Student: This site mixes greasy side chains with acidic and basic ones. How does a binder cover the former while accommodating the charges around them? The target is 2-amino-4-hydroxy-6-hydroxymethyldihydropteridine pyrophosphokinase from Treponema.

Target sequence: MAGEFVVLGLGSNRKNDGLDCVGLLGEAVRELSPSFSRFCCSSIYRTKPMYVEAQDDFFNMAMCGVLRERWEPLRFLGEIHRIEALLGRNRAAEIRNGPRSLDIDIEYFGGMKISEPDLTVPHPRVHERAFVLVPACEALSAFGGQDALIEEYSTFLGRIGACGVEKFMDSRDFQNLRARV

Starting 63-residue minibinder: MKMSYEEFLEEVKKEVEKKNKNKTKEEYEELFEKGIELYKKSKDKKIRAQIFIALYYLQKMIR

Computed backbone of the complex, before any changes:
Amino acid sequence: MAGEFVVLGLGSNRKNDGLDCVGLLGEAVRELSPSFSRFCCSSIYRTKPMYVEAQDDFFNMAMCGVLRERWEPLRFLGEIHRIEALLGRNRAAEIRNGPRSLDIDIEYFGGMKISEPDLTVPHPRVHERAFVLVPACEALSAFGGQDALIEEYSTFLGRIGACGVEKFMDSRDFQNLRARV
Amino acid sequence: MKMSYEEFLEEVKKEVEKKNKNKTKEEYEELFEKGIELYKKSKDKKIRAQIFIALYYLQKMIR
């Protein structure tokens, strides 16, 4: 039984000099993929904070597709939290400044409007977040058949621009590596 | 070739830092295959993430 179409925003920020945030996004997609019957991923983008004192780069991507089975949104959020904990767990030796965690956000869930204490969908600030909109538009375009949502996100993006959102790893390179490992 | 993941990561780091390629395409492909093996053998998600980005850089060098 086919589930809903969802759009996920994934993010991880670099700590120190590591680009392993990109590999962490790869692991996140690997953990998420069993939940989907079909999905597409965007490229991985490097996004720069707007503040001068914030020097950590963020890496963002989107994943969209059809869930393999019907999920209640809060149950699916529970699975997301499990994956975040699995991949974002800190070692005791790293506690002083703790590595930034993996963040997976539900941006769209079957056209539902969800307003729960732990989950608001669509995200109330998606319209102002280029680091969500740029990858999401790419993933949606690759998946196909989501013209209304693409138009909505493109309208938001047109208002705010894509400044500070730079492609780091093309989606084809990302997919090719994922298929090998 | 018996190579630890630490040796693999250091070798790739050296290749990334060089301005000129010092390996043949075949040598980069061999290193890439070793990286794949190390990735699949590792149970540590942090180590796998490090190997993944190293594989990305090697993929670019092979092209």

Tutor: The binder's third helix lies against the target's helices and a short strand, with its second helix alongside. All structures and binding outcomes here are predicted rather than measured. Each design is built on, and compared with, the best design so far.

Student: Take F to N at position 52 with Y to V at position 56. F52 rests against the target's G23, M169, F174, L177, R178 and V181. Y56 contacts its F168, M169, D173 and L177, and hydrogen bonds to the F168 backbone. Should I expect a boost in binding?

Tutor: No, expect a steep decline. The prediction gives no reliable bound arrangement. Removing both rings probably strips away much hydrophobic contact, though their separate contributions are unknown.

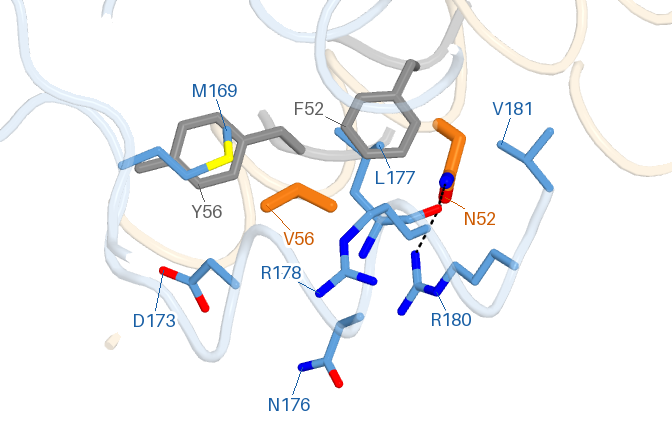
F to N at position 52 and Y to V at position 56 near target M169, L177 and V181, with old side chains gray, new ones orange and target residues blue. Dashes in these pictures mark polar contacts in a single prediction; the discussion ignores those that don't recur across predictions.

Student: Binder Q59 leans on target L177. How does Q to E at position 59 alter the interaction?

Tutor: It is predicted to be greatly diminished. E59 holds no steady contact, and binder Y56 loses its backbone hydrogen bond, although F32 reaches target R180. The nearby target D173 may repel the new negative charge.

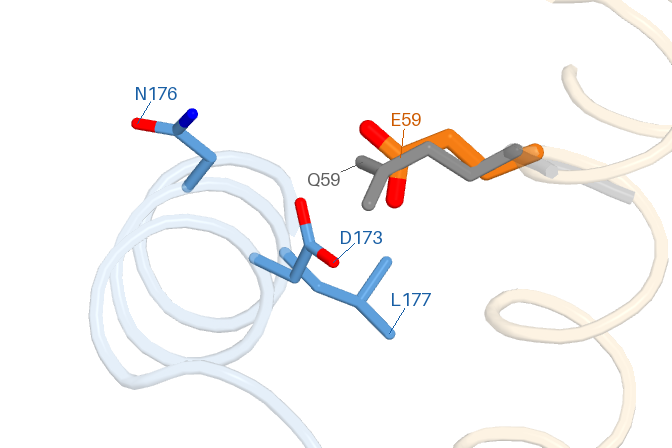
Q to E at position 59, beside target D173, N176 and L177.

Student: Binder A49 nestles against target D20, G23 and L24. What's the binding outcome of A to S at position 49?

Tutor: A large predicted reduction. Serine keeps only G23, and binder I53 loses target F168. A hydroxyl is probably costly to bury in so snug a spot.

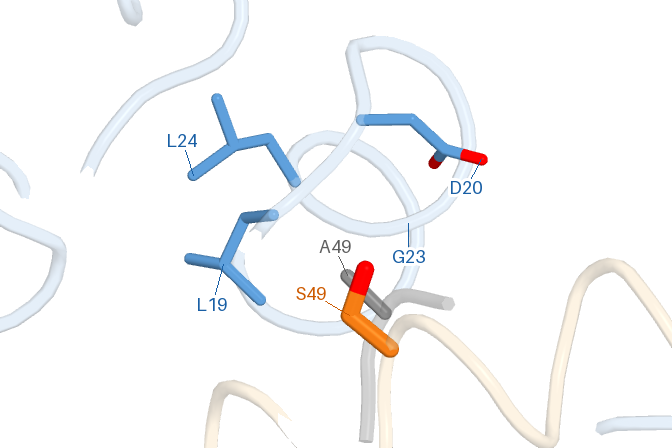
A to S at position 49, with target D20, G23 and L24.

Student: Binder I36 touches target R180, while R63 forms a salt bridge with target D173. Should I expect a boost from I to L at position 36 with R to W at position 63?

Tutor: No, expect a sharp decline. L36 contacts target R180 and V181, and binder F32 gains R180, but W63 finds no stable partner. Either replacement could be responsible.

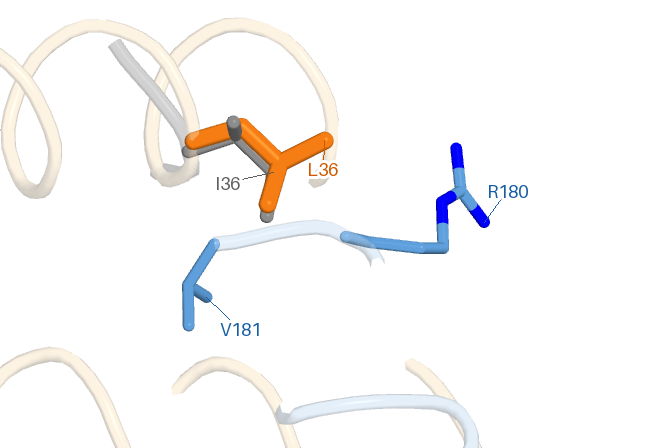
I to L at position 36, next to target R180 and V181.

Student: Binder Q50 only grazes target D20, and Y56 lies along F168, M169, D173 and L177. How does Q to M at position 50 with Y to V at position 56 alter the interaction?

Tutor: It is greatly diminished in the prediction, and the binder shifts. M50 has no lasting contact, while V56 meets target L19, V22 and L177. New contacts form elsewhere, but binder K45 leaves target L87 and binder R48 loses its salt bridge to E27. The missing ring may unseat the helix, though M50 could contribute.

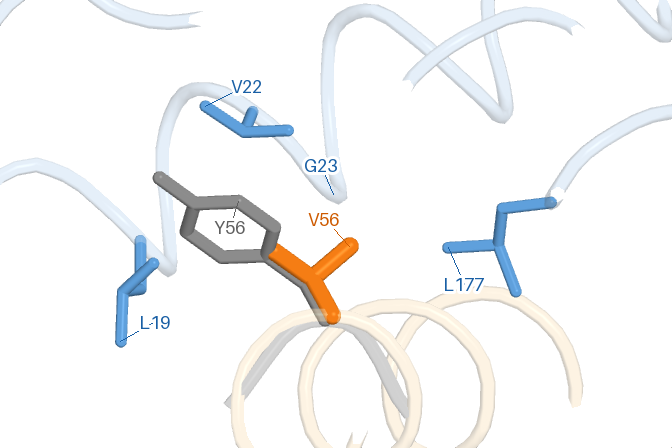
Y to V at position 56 near target L19, V22 and L177, with the old binder laid onto the new pose.

Student: What's the binding outcome of R to P at position 63, where the arginine pairs with target D173?

Tutor: A predicted reduction. Proline makes no steady contact, and binder K60 takes over the salt bridge. Since D173 still has a partner, proline's constrained backbone may be the trouble.

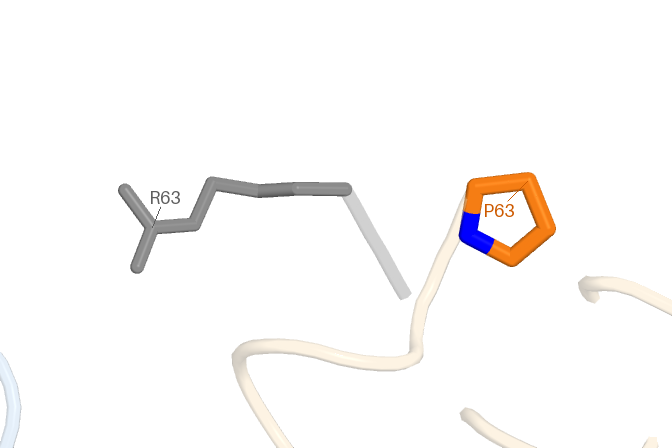
R to P at position 63, with the old binder laid onto the new pose and no target residue close enough to draw.

Student: Binder I53 sits against target L19, V22 and F168. Should I expect I to L at position 53 to boost binding?

Tutor: No, expect a decline. Leucine keeps L19 and V22 but misses F168. It is similarly greasy, so its different branching probably fits less well.

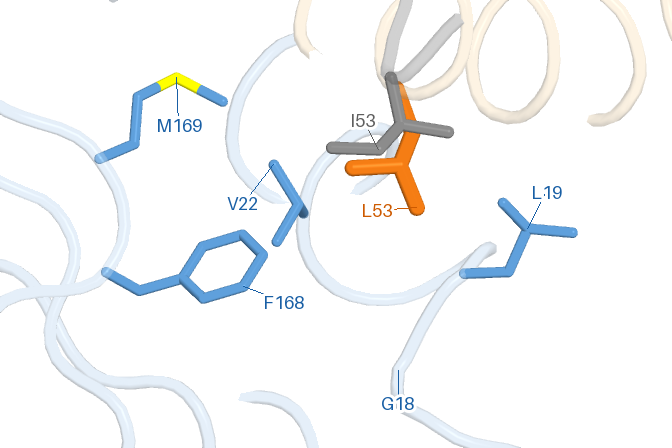
I to L at position 53, among target L19, V22 and F168.

Student: And how does K in place of that same isoleucine, I to K at position 53, alter the interaction?

Tutor: The modelled interaction is greatly diminished. Lysine forms salt bridges with target D17 and D20 and touches L19, but abandons V22 and F168. Exposed charge pairs apparently cannot repay the lost hydrophobic packing.

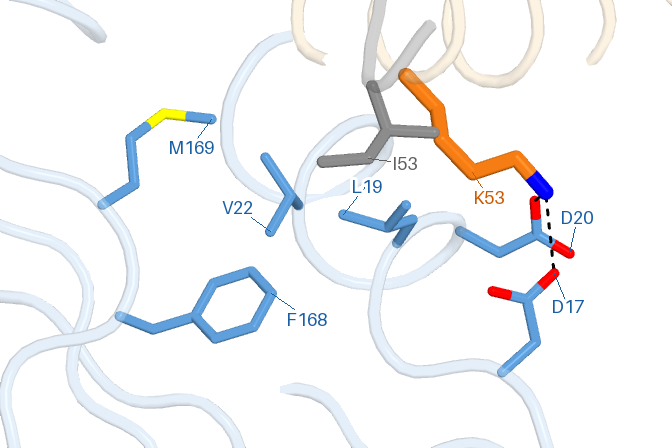
I to K at position 53, with target D17, L19, D20, V22 and F168.

Student: What's the binding outcome of I to D at position 36, where isoleucine rests on target R180?

Tutor: A large predicted reduction, with no dependable docking. An acid beside arginine sounds attractive, but isoleucine probably packs against the arginine's hydrocarbon stem, which short, charged aspartate would do poorly.

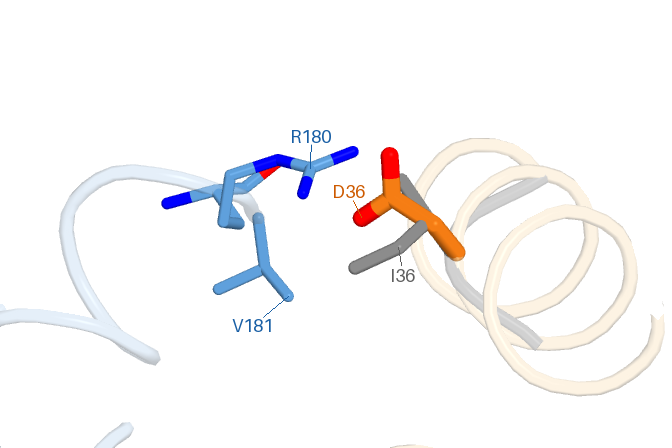
I to D at position 36, laid onto the earlier pose beside target R180 and V181.

Student: Should I expect a boost from A to Q at position 49, the alanine against target D20, G23 and L24?

Tutor: No, expect a severe decline. No convincing complex emerges. Taken with serine, this suggests that the close approach over G23 needs something both small and nonpolar.

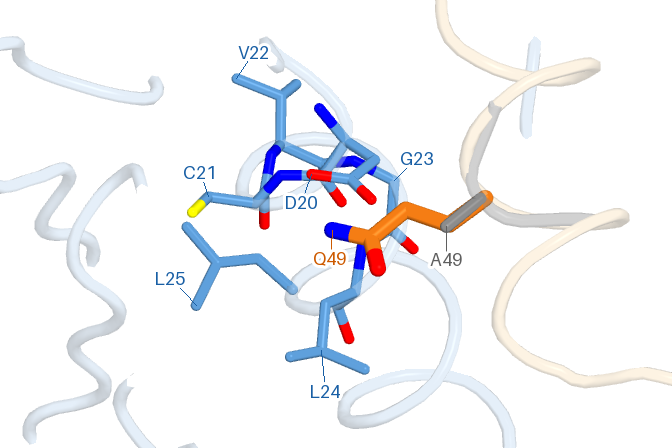
A to Q at position 49, laid onto the earlier pose near target D20, G23 and L24.

Student: Binder K45 touches target L87. How does K to V at position 45 alter the interaction?

Tutor: It is predicted to be enhanced. Valine retains L87 and adds contact with target E27. A compact nonpolar group probably suits the leucine better than flexible, charged lysine does. This becomes the best design so far, and V45 carries forward.

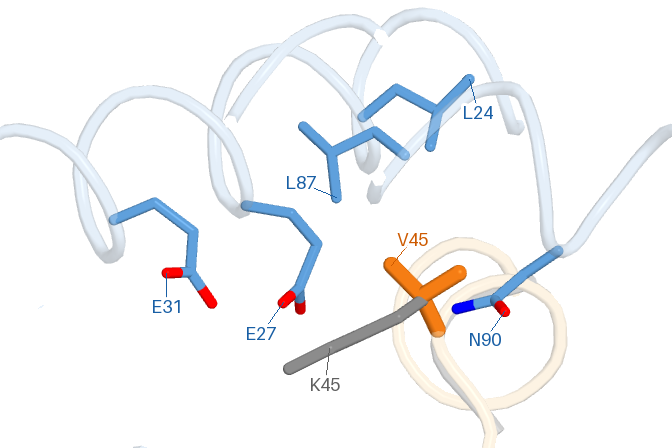
K to V at position 45, near target L24, E27 and L87.

Student: Binder F52 fills the space between target G23, F174, L177 and their neighbors, while L55 just brushes L177 and V181. What's the binding outcome of F to Y at position 52 with L to F at position 55?

Tutor: A large predicted reduction, without a credible bound pose. A buried hydroxyl, an extra ring, or both may crowd the interface.

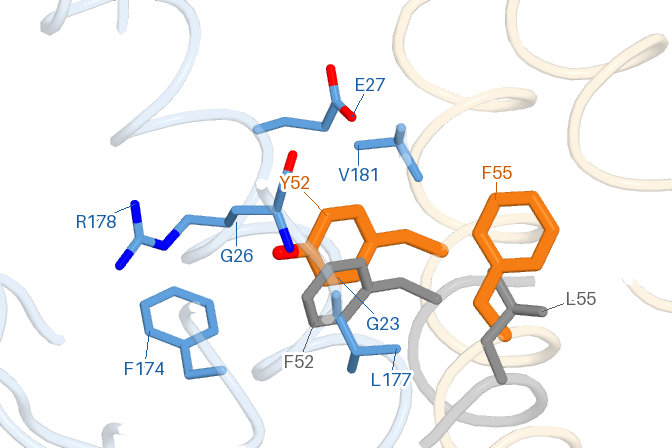
F to Y at position 52 and L to F at position 55, near target G23, F174, L177 and V181.

Student: Binder R48 forms a salt bridge with target E27 but lies near the like-charged R30. Y56 hydrogen bonds to the target's F168 backbone and touches M169, D173 and L177. Should I expect a boost from R to H at position 48 with Y to H at position 56?

Tutor: No, expect a decline. H48 touches E27 and hydrogen bonds to R30, but the salt bridge goes. H56 keeps only M169, and binder A49 loses target D20. Losses at either replaced position could explain it.

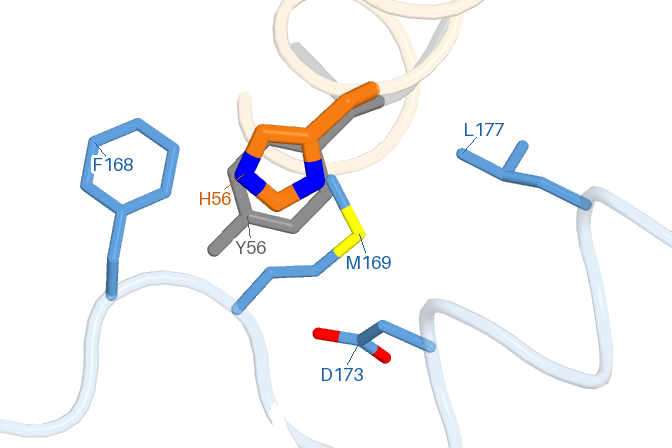
Y to H at position 56, with target F168, M169, D173 and L177.

Student: How does R to Q at position 63 alter the interaction, given the arginine's salt bridge to target D173?

Tutor: It leaves the predicted interaction essentially unaltered, and R63 stays. Glutamine hardly reaches D173, so the bridge seems dispensable. That supports a backbone explanation for the proline result.

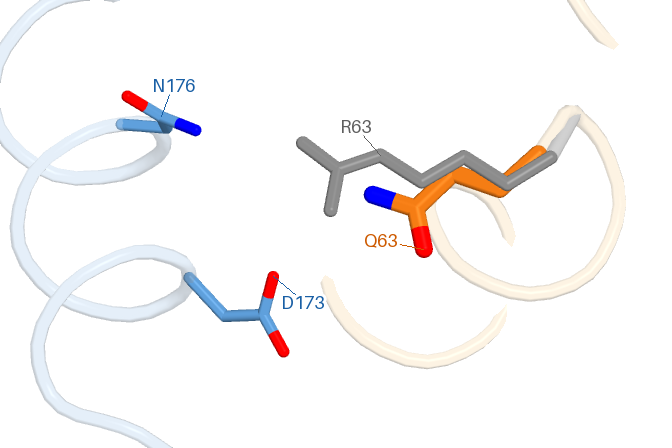
R to Q at position 63, beside target D173 and N176.

Student: Binder E33 pairs with target R180, and Y56 has its bond to the F168 backbone. What's the binding outcome of E to D at position 33 with Y to F at position 56?

Tutor: A predicted reduction. D33 keeps the salt bridge, and F56 contacts target F168, M169, D173 and L177 but cannot make the hydrogen bond. The missing hydroxyl is a plausible cause, though the shorter acid may also matter.

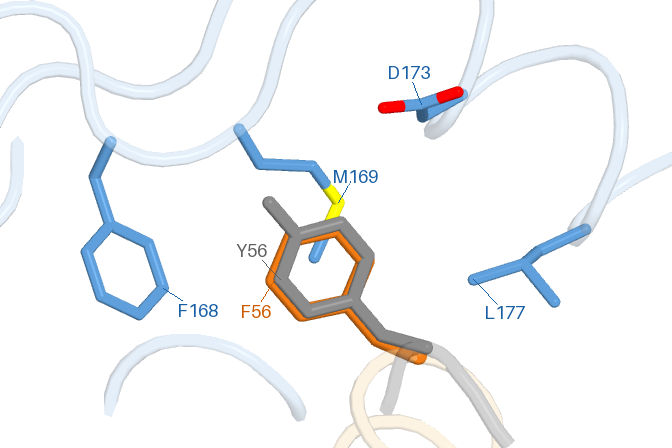
Y to F at position 56, against target F168, M169, D173 and L177.

Student: Binder K40 lies against target V181. Should I expect K to Q at position 40 to boost binding?

Tutor: No, expect no real change. Glutamine hydrogen bonds to the target's R180 backbone instead, while binder A49 loses target D20. This edge position seems to accept either contact, and K40 stays.

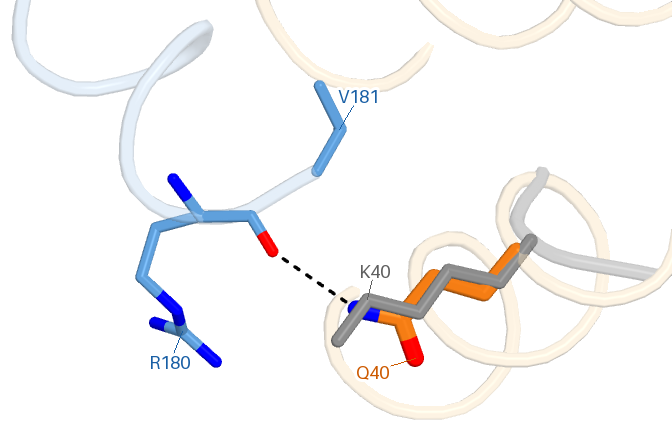
K to Q at position 40, near target R180 and V181.

Student: Binder L55 only skims target L177 and V181. How does L to W at position 55 alter the interaction?

Tutor: It is predicted to be greatly diminished, with no trustworthy placement of the binder. Light contact need not mean spare room: tryptophan may obstruct the target or disturb the binder's own packing.

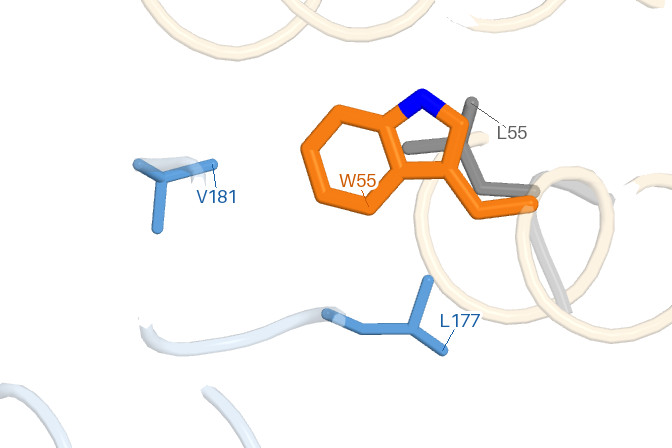
L to W at position 55, beside target L177 and V181.

Student: Binder Y39 hydrogen bonds to target E27 and touches V181, and Q59 leans on L177. What's the binding outcome of Y to N at position 39 with Q to M at position 59?

Tutor: A predicted improvement, so both are kept. N39 retains V181 but gives up the hydrogen bond, while M59 contacts both D173 and L177. Methionine may cover the leucine better without adding charge near D173, but neither replacement can be credited alone.

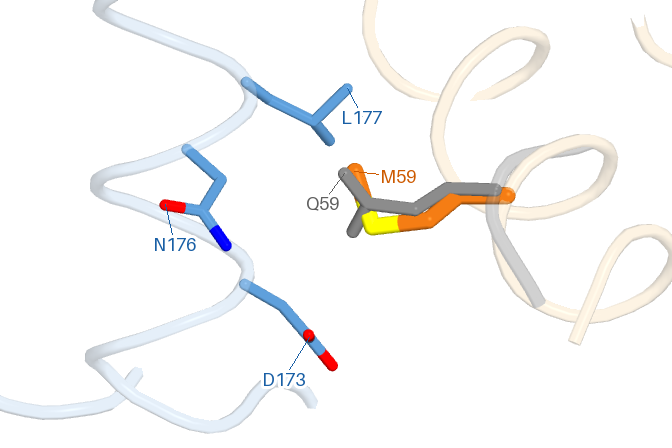
Q to M at position 59, with target D173, N176 and L177.

Student: Which design is best overall?

Tutor: The one combining N39, V45 and M59. It is predicted to bind far better than the start, with a confidently modelled interface.

Final sequence: MKMSYEEFLEEVKKEVEKKNKNKTKEEYEELFEKGIELNKKSKDVKIRAQIFIALYYLMKMIR

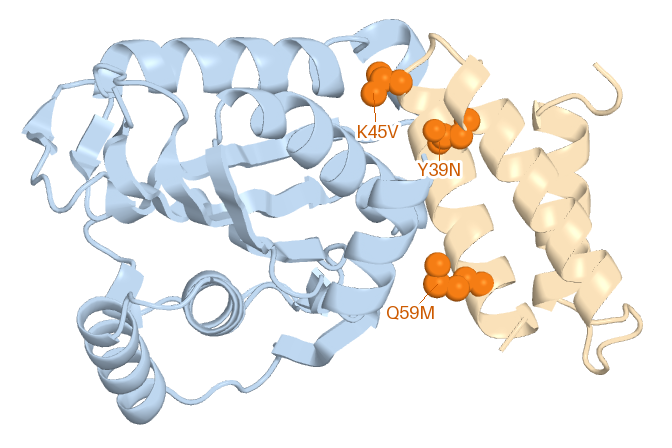
The final complex, with the target pale blue, the binder pale orange and side chains that differ from the start as orange spheres.

Student: So what does this target want from a binder?

Tutor: The predictions favor a closely fitted, largely nonpolar face on the third helix: alanine at 49 over target G23, isoleucine at 53 against L19, V22 and F168, and valine at 45 beside L87. They also favor keeping binder F52 in the central hydrophobic patch and Y56 bonded to the target's F168 backbone, although those two are only ever replaced alongside other residues.

Around that core, the favored design has isoleucine at 36 against target R180, methionine at 59 on L177 together with asparagine at 39, and salt bridges from binder E33 and R48 to target R180 and E27. Positions 40 and 63 each tolerate glutamine. The predictions argue against polar or larger residues at 49, lysine or even leucine at 53, acids at 36 or 59, a bulky ring at 55 and proline at 63.